The target is an HTH luxR-type domain-containing protein from Actinomycetes, possibly just one domain of it: MRIGRPVTSTLTPRELEVAELIAEGLSNPQIAVRLLIAKRTVDAHVRNILAKGGLASRTQVAAWFAERTQWADA

The starting binder is a nanobody (VHH): QVQLQESGGGLVQAGDSLRLSCAASGRTSSVYAMGWFRQAPGKEREFVAGILRVSGSTHYADFVKGRFTISRDNVKNTVYLQMNSLKPEDTAVYYCAALTPSSGGSFNSPDAYWGQGTQVTVSS

Backbone model:
Amino acid sequence: MRIGRPVTSTLTPRELEVAELIAEGLSNPQIAVRLLIAKRTVDAHVRNILAKGGLASRTQVAAWFAERTQWADA
Amino acid sequence: QVQLQESGGGLVQAGDSLRLSCAASGRTSSVYAMGWFRQAPGKEREFVAGILRVSGSTHYADFVKGRFTISRDNVKNTVYLQMNSLKPEDTAVYYCAALTPSSGGSFNSPDAYWGQGTQVTVSS
Repeated sequence: MRIGRPVTSTLTPRELEVAELIAEGLSNPQIAVRLLIAKRTVDAHVRNILAKGGLASRTQVAAWFAERTQWADA
Repeated sequence: QVQLQESGGGLVQAGDSLRLSCAASGRTSSVYAMGWFRQAPGKEREFVAGILRVSGSTHYADFVKGRFTISRDNVKNTVYLQMNSLKPEDTAVYYCAALTPSSGGSFNSPDAYWGQGTQVTVSS
């Protein structure tokens, strides 16, 4: 989906938490510890984030999240 | 969908401290960033401080210089701005703002959420 590529599937609250921690540089095991959930649950969230965002990698997730938080442009 | 209510503003003397609060209600689980902005009469609204929901990472405008601290109480869905060593130049209406995935990543977006503001006045 190229033109007007929306993040049309809204991330769940937990998926947003995982995406933020990916952008902070945490690994899936580190995210699991931080959120007090199983690593395989984090793995599933990462797959869902990639699918919903049309993204291929954790690096793309980090870039995507950073673009969605713009402090200084206010 | 998200409502923000600021409180804690008032009239104080230079050198005093104030703590602002911003209570979030509604569909707050999708809020991933919250921040404080201020606008003095005749000036553009400017960023003060921001905090990410999960990591707790904080960001400050240069003029803050360690005088203000942003924090969050996850249980109360409330964000605070502790303002120390206040100066007359800090006089402004302080606004709380929030971003969700639908906000387009910018506080300039019409989809960003804003409170009504709380007045802070610092006399010399």

The site spans a helical face of the target, including Glu17, Glu20, Glu24, Phe65 and Arg68, and a neighbouring tail that carries Trp71. The nanobody's CDR2 meets the glutamates, CDR1 lies against target Phe65 and Arg68, and several binder side chains gather around target Trp71. Numbering runs sequentially along each chain and follows no antibody scheme. Every structure and outcome here is computed, and none has been measured.

Q: The starting sequence is the first working design. Its Leu52 rests against target Glu20 and Trp71, and its Gly105 makes a backbone hydrogen bond with target Gln70. What does Leu52Met + Gly105Leu do?

A: The predicted effect is negative, and the variant has no reliable placement on the target. Methionine may fit less snugly than leucine, or the loop may need glycine's flexibility.

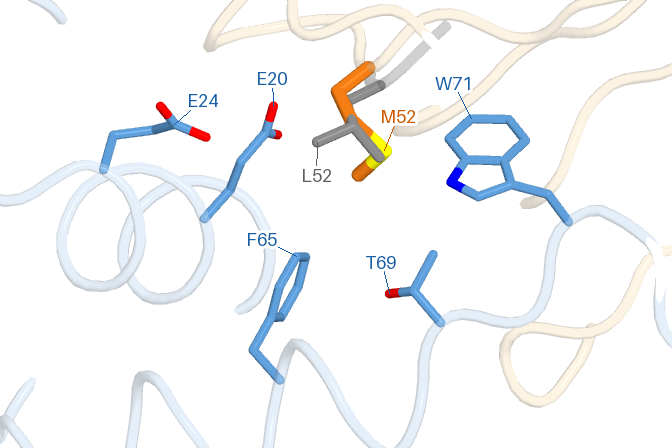
Leu52Met near target Glu20, Phe65 and Trp71, with the old side chain gray, the new one orange and target residues blue. Dashes in these pictures mark polar contacts in a single prediction; the text goes by what most predictions agree on, which may be fewer bonds.

Q: Binder Ser29 grazes target Pro13, while His59 leans on target Trp71 and hydrogen-bonds to it. How does Ser29Phe + His59Trp fare?

A: This pair has a negative predicted effect and leaves the pose uncertain. Tryptophan is much bulkier than histidine and may not reproduce its bond, though Phe29 could also be responsible.

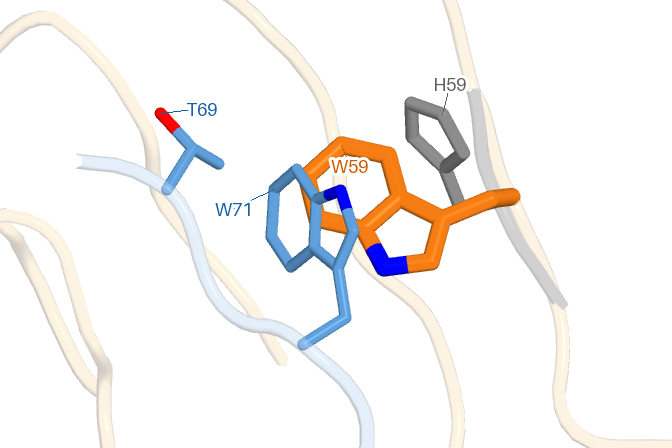
His59Trp, laid onto the earlier design's pose, beside target Thr69 and Trp71.

Q: Binder Tyr32 contacts target Phe65, Arg68 and Thr69, and hydrogen-bonds to the Arg68 backbone. Ser106 brushes target Gln70. What about Tyr32Phe + Ser106Asp?

A: The prediction is negative, with no dependable pose. Phenylalanine lacks tyrosine's hydroxyl and aspartate adds a charge at the interface, either of which might matter.

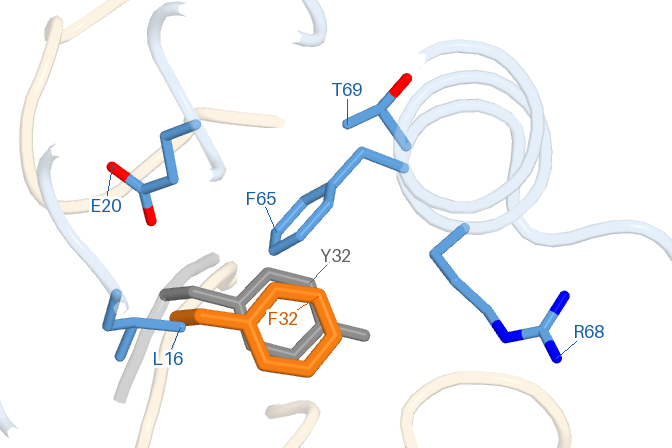
Tyr32Phe among target Leu16, Phe65, Arg68 and Thr69.

Q: Binder Val54 sits against target Glu17, Glu20 and Leu21, its backbone bonded to Glu20. Ser103 has no lasting contact. What follows from Val54Ile + Ser103Gly?

A: The predicted effect is neutral, and the working design stays. Isoleucine preserves valine's branched, nonpolar character, but the pose is too uncertain to show how it fits.

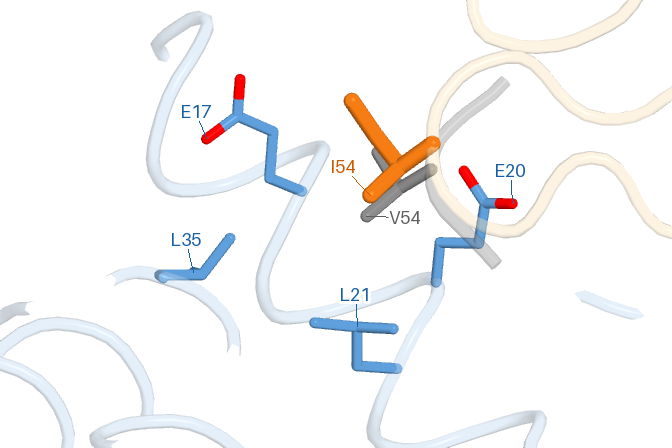
Val54Ile beside target Glu17, Glu20 and Leu21.

Q: Binder Ser29, Met34 and Leu99 only skim target Pro13, Trp71 and Arg68, respectively. What comes of Ser29Asn + Met34Tyr + Leu99Tyr?

A: Together they have a negative predicted effect, and no clear pose emerges. Two new rings may be hard to accommodate among these particular neighbours.

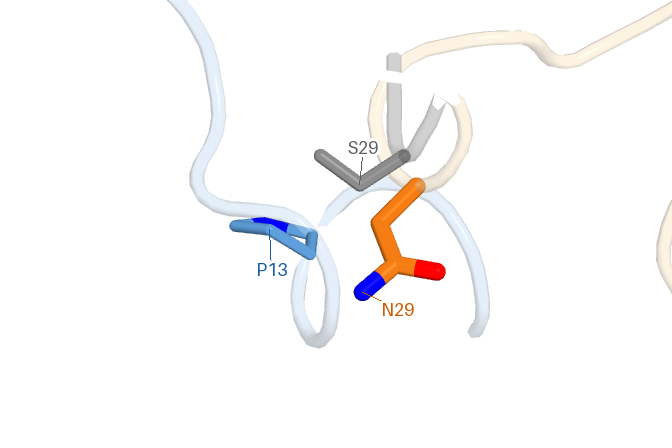
Ser29Asn next to target Pro13.

Q: Binder Ala33 presses against target Trp71, Met34 grazes it, and Ala112 has no regular contact. How does Ala33Gly + Met34Tyr + Ala112Ile compare?

A: The predicted effect is positive, making this the working design. Gly33 and Tyr34 only brush target Trp71 and Ile112 makes no lasting contact, but the pose shifts. Binder Phe37 and Leu99 now meet Trp71, His59 lets go of it, and Leu52 trades it for target Phe65. The mutations probably act indirectly, reshaping the surface that receives the tryptophan.

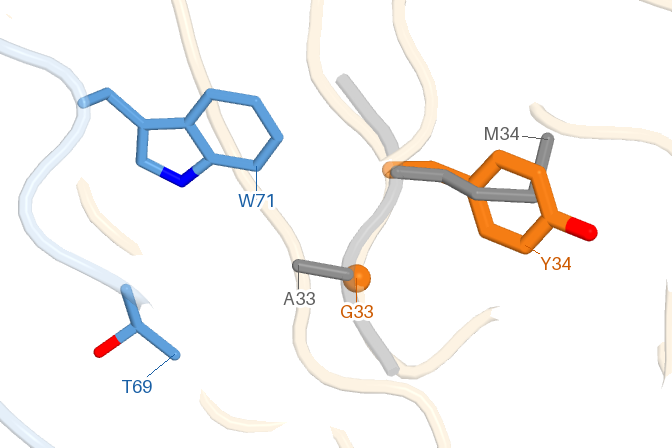
Ala33Gly + Met34Tyr near target Thr69 and Trp71.

Q: With binder Tyr34 skimming target Trp71 and Ile112 making no steady contact, what does the reversion Tyr34Met + Ile112Ala do?

A: Its predicted effect is negative, and the pose becomes unreliable. Gly33 alone evidently does not deliver the gain, so at least one of its partners seems to contribute.

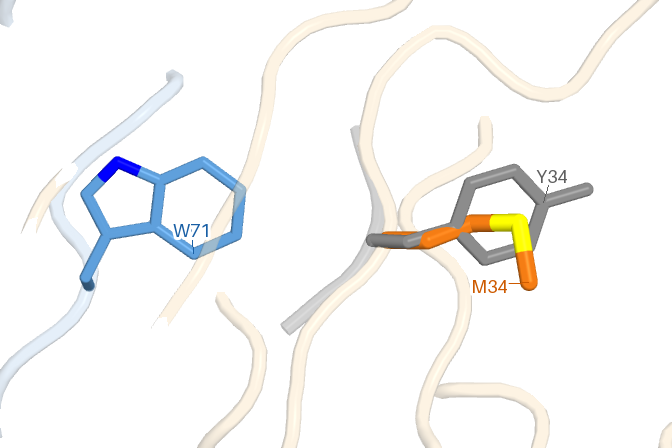
Tyr34Met beside target Trp71.

Q: Binder Leu99 lies against target Trp71, and Asp111 has no consistent contact. What happens with Leu99Tyr + Asp111Ala?

A: The prediction is positive, and both mutations carry forward. Tyr99 keeps the Trp71 contact and adds a hydrogen bond to the backbone of target Ala72, while Ala111 stays clear. Binder Phe37 moves from Trp71 to target Asp73, Arg45 forms a salt bridge with that aspartate, and Leu52 regains Trp71. A ring tipped with a hydroxyl plausibly suits a tail offering both tryptophan and exposed backbone. Tyr99 also appeared in an earlier losing variant, so its value may depend on its neighbours.

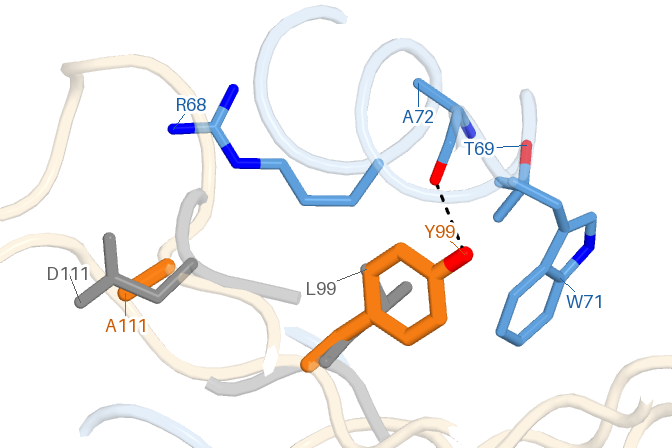
Leu99Tyr + Asp111Ala with target Arg68, Thr69, Trp71 and Ala72.

Q: Binder Gly33 brushes target Trp71, and Leu52 touches target Glu20, Phe65, Thr69 and Trp71. Where does Gly33Val + Leu52Ile lead?

A: The predicted effect is strongly negative, with no trustworthy pose. Both new side chains branch close to the backbone and could crowd the space around target Trp71.

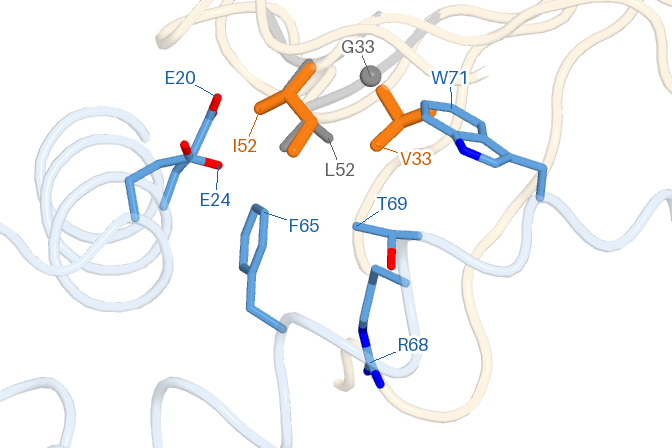
Gly33Val + Leu52Ile, laid onto the earlier design's pose, near target Glu20, Phe65, Thr69 and Trp71.

Q: Binder Ile112 now contacts target Asp73 and Ala74, while Tyr34 still grazes target Trp71. What does Tyr34Met + Ile112Ala do in this setting?

A: Here the predicted effect is strongly negative, and the placement is again uncertain. Alanine may be too short to reach the tail, and Tyr34 may have been supporting the binder's shape.

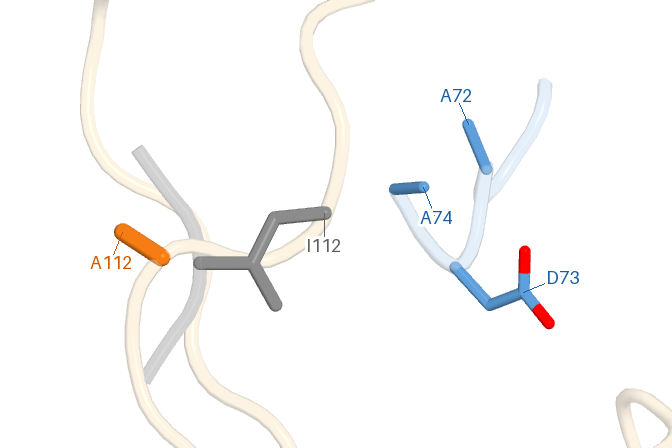
Ile112Ala, laid onto the earlier design's pose, beside target Ala72, Asp73 and Ala74.

Q: Binder Ser30 skims target Leu16, Tyr32 rests on target Leu16, Phe65 and Arg68, and Ile112 meets target Asp73 and Ala74. How about Ser30Asn + Tyr32Ala + Ile112Thr?

A: A large negative effect is predicted, without a settled pose. Removing the ring and making position 112 smaller and more polar probably sacrifices packing in two places.

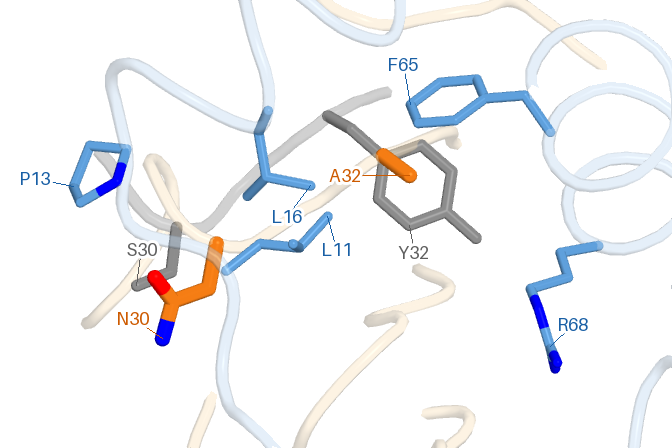
Ser30Asn + Tyr32Ala near target Leu16, Phe65 and Arg68.

Q: Binder Ser29 now lies against target Pro13, and Ser103 brushes target Thr10. What is the result of Ser29Asn + Ser103Pro?

A: The predicted effect is positive, and this becomes the working design. Asn29 keeps the Pro13 contact, Pro103 has no steady partner, and binder Arg45 and Ile112 lose hold of target Asp73. These contacts do not explain the gain, although proline might stiffen CDR3 in a useful shape.

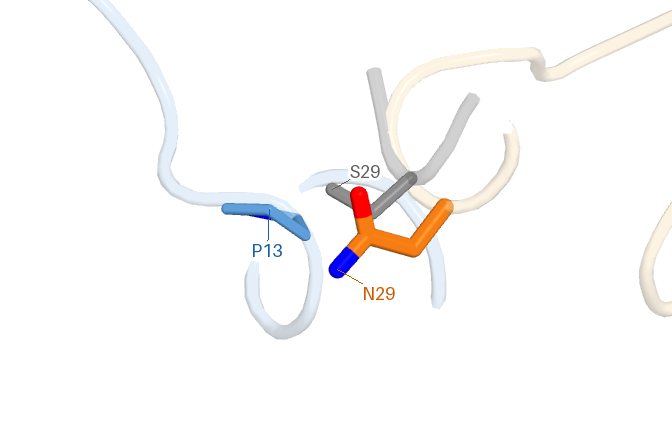
Ser29Asn beside target Pro13.

Q: Binder Tyr32 covers target Leu16, Phe65 and Arg68. Val54 touches target Glu17, Glu20 and Leu21, with backbone bonds to Glu20 and Arg34, and Pro110 grazes target Arg68. What does Tyr32Leu + Val54Met + Pro110Trp bring?

A: The prediction is strongly negative, and no convincing pose remains. A lost ring at 32, a longer chain at 54 or added bulk at 110 could each spoil the fit.

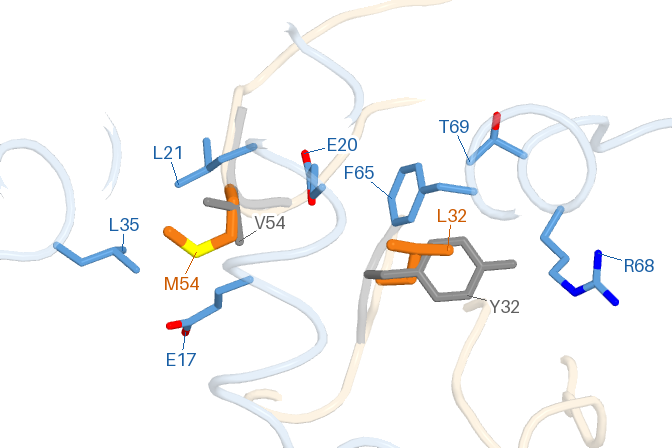
Tyr32Leu + Val54Met with target Glu17, Glu20, Leu21, Phe65 and Arg68.

Q: Binder Gly35, Thr100 and Ser109 all lack steady contact with the target. What does Gly35Ala + Thr100Ser + Ser109Gly do?

A: The predicted effect is positive, and all three join the working design. Ala35 reaches target Trp71, and binder Ile112 and Trp114 settle against target Asp73, while Ser100 and Gly109 make no regular contact. The new methyl may fill a small gap beside the tryptophan, though changes in the loop could share the credit.

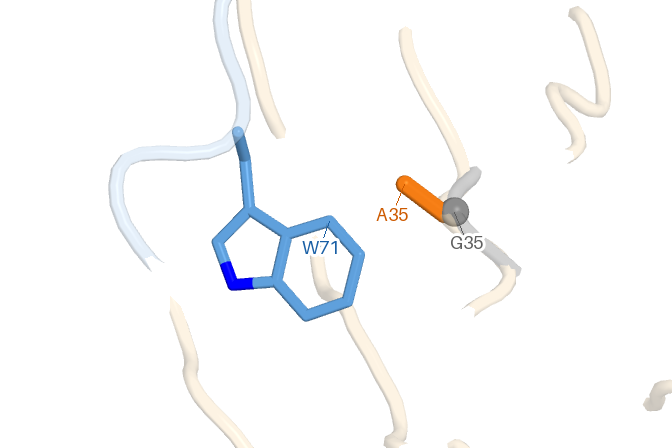
Gly35Ala next to target Trp71.

Q: Binder Ser30 skims target Leu16, Tyr32 contacts target Leu16, Phe65 and Arg68, and Ser102 has no steady partner. How does Ser30Asp + Tyr32Phe + Ser102Gly fare?

A: Its predicted effect is strongly negative. Phe32 keeps the same neighbours, Asp30 brushes target Pro13 and Leu16, and Gly102 stays clear. Elsewhere, binder Asn29 loses target Pro13, His59 loses target Thr69, and Tyr99 loses its bond to the target Trp71 backbone. The added charge or a looser loop may unsettle the interface, and the missing hydroxyl cannot be ruled out.

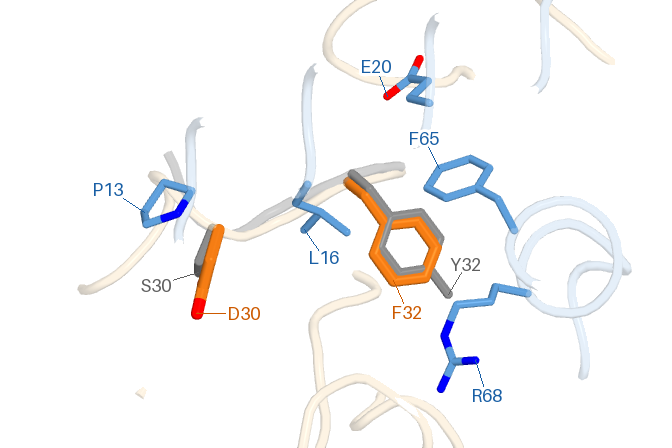
Ser30Asp + Tyr32Phe near target Pro13, Leu16, Phe65 and Arg68.

Q: Binder Pro101 rests on target Leu16. Ser106 nestles against target Thr10 and Leu11 and hydrogen-bonds with target Ser9, Leu11 and Arg68. What about Pro101Leu + Ser106Asn?

A: The predicted effect is negative and large. Leu101 still reaches Leu16, but Asn106 merely grazes Thr10, with all those bonds gone, and binder Phe107 loses target Lys52. Serine's small size probably lets the loop lie close to the target backbone, and proline may help hold it there.

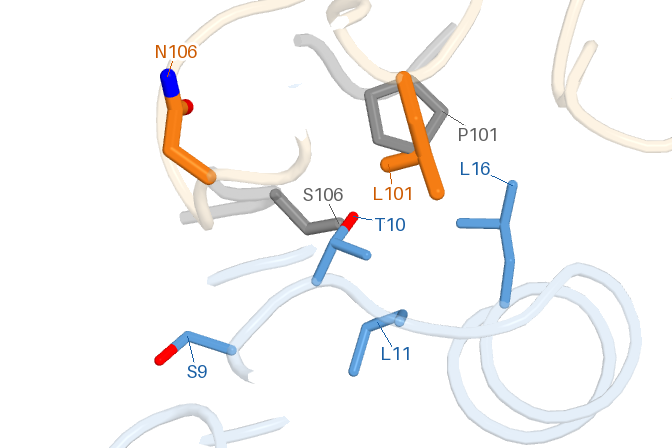
Pro101Leu + Ser106Asn with target Ser9, Thr10, Leu11 and Leu16.

Q: Binder Leu52 contacts target Glu20, Phe65, Thr69 and Trp71, while Gly104 brushes target Val7 and Thr8. What follows from Leu52Tyr + Gly104His?

A: A strongly negative effect is predicted. Both keep their neighbours, and Tyr52 even adds a hydrogen bond to Thr69. Despite some other new contacts, however, binder His59 loses Thr69, Tyr99 loses its Trp71 backbone bond, and Ile112 loses target Asp73. The larger ring may nudge the tail out of place, or histidine may strain CDR3.

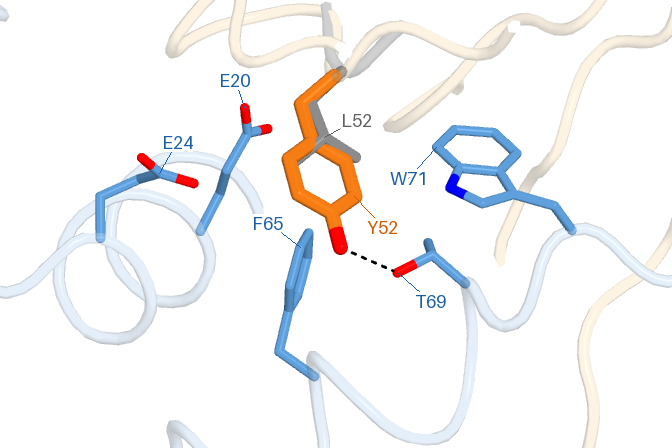
Leu52Tyr among target Glu20, Phe65, Thr69 and Trp71.

Q: Binder Asn29 touches target Pro13, and Val54 sits against target Glu17, Glu20 and Leu21, its backbone bonded to Glu20. What does Asn29Phe + Val54Thr do?

A: The prediction is strongly negative and the pose unresolved. Threonine puts a hydroxyl where a methyl may better suit Leu21, and phenylalanine may be too bulky at 29.

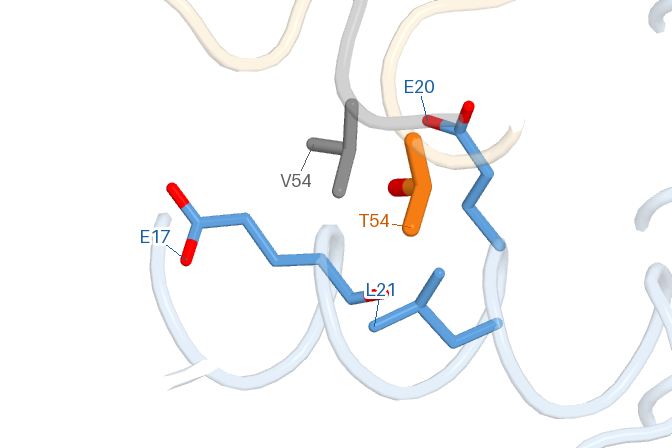
Val54Thr, laid onto the earlier design's pose, beside target Glu17, Glu20 and Leu21.

Q: Binder Tyr99 lies against target Trp71 and Ala72 and bonds to both backbones. Gly105 skims target Val7 through Thr10. How does Tyr99Val + Gly105Pro compare?

A: The predicted effect is strongly negative, with no reliable placement. Valine lacks tyrosine's reach and hydroxyl, and proline may distort the loop just before Ser106.

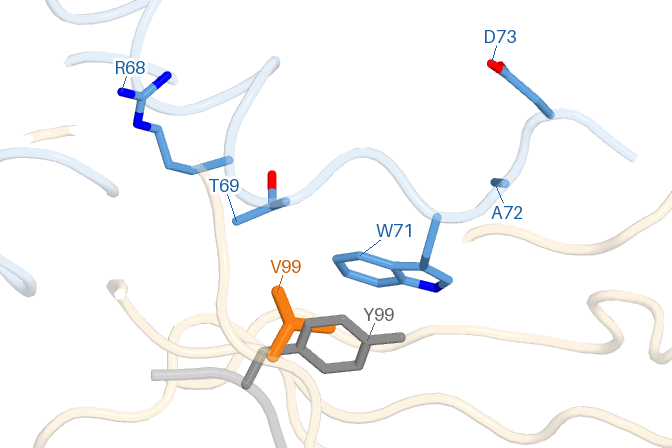
Tyr99Val near target Arg68, Trp71 and Ala72.

The best design overall is the working design completed by Gly35Ala + Thr100Ser + Ser109Gly. It also carries Ser29Asn, Ala33Gly, Met34Tyr, Leu99Tyr, Ser103Pro, Asp111Ala and Ala112Ile. It is predicted to be far better than the start, with a confidently modelled interface.

Its sequence is: QVQLQESGGGLVQAGDSLRLSCAASGRTNSVYGYAWFRQAPGKEREFVAGILRVSGSTHYADFVKGRFTISRDNVKNTVYLQMNSLKPEDTAVYYCAAYSPSPGGSFNGPAIYWGQGTQVTVSS

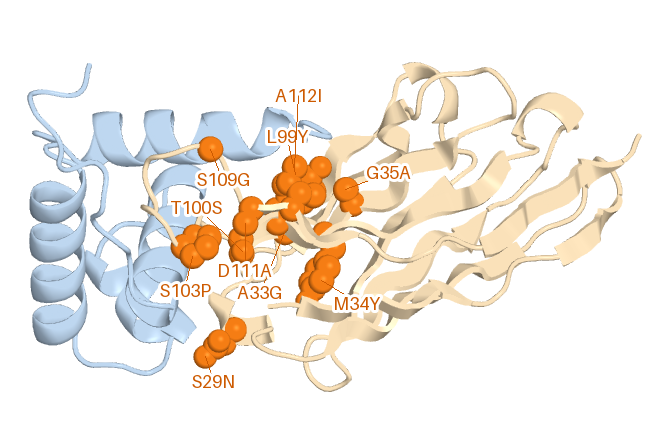
The whole final complex, with the target pale blue, the binder pale orange and side chains that differ from the start as orange spheres.

Every variant changes several residues at once, so preferences at single positions remain inferences. The predictions favor a close-fitting pocket for target Trp71, formed by binder Ala35, Phe47, Leu52, His59 and Tyr99, with glycine at 33 and tyrosine at 34 nearby. They favor tyrosine at 99 to bond with the tail's backbone, and large nonpolar side chains at binder 37, 112 and 114 to support the end of that tail.

On the helices, the favored binder places Tyr32 over target Leu16, Phe65 and Arg68, and a branched nonpolar residue at 54 against target Leu21. Binder Arg53 pairs with target Glu17, while Ser55 and Ser57 supply hydrogen bonds to target Glu20 and Glu24. In CDR3, a small Ser106 bonds to the target's N-terminal backbone, and the Phe107 ring meets target Leu11 and Trp64.

The predictions disfavor variants that replace binder Tyr32 or Leu52, shrink Tyr99 or Ile112, or enlarge residues 104 to 106. They also warn against gaining one hydrogen bond while loosening the surrounding fit.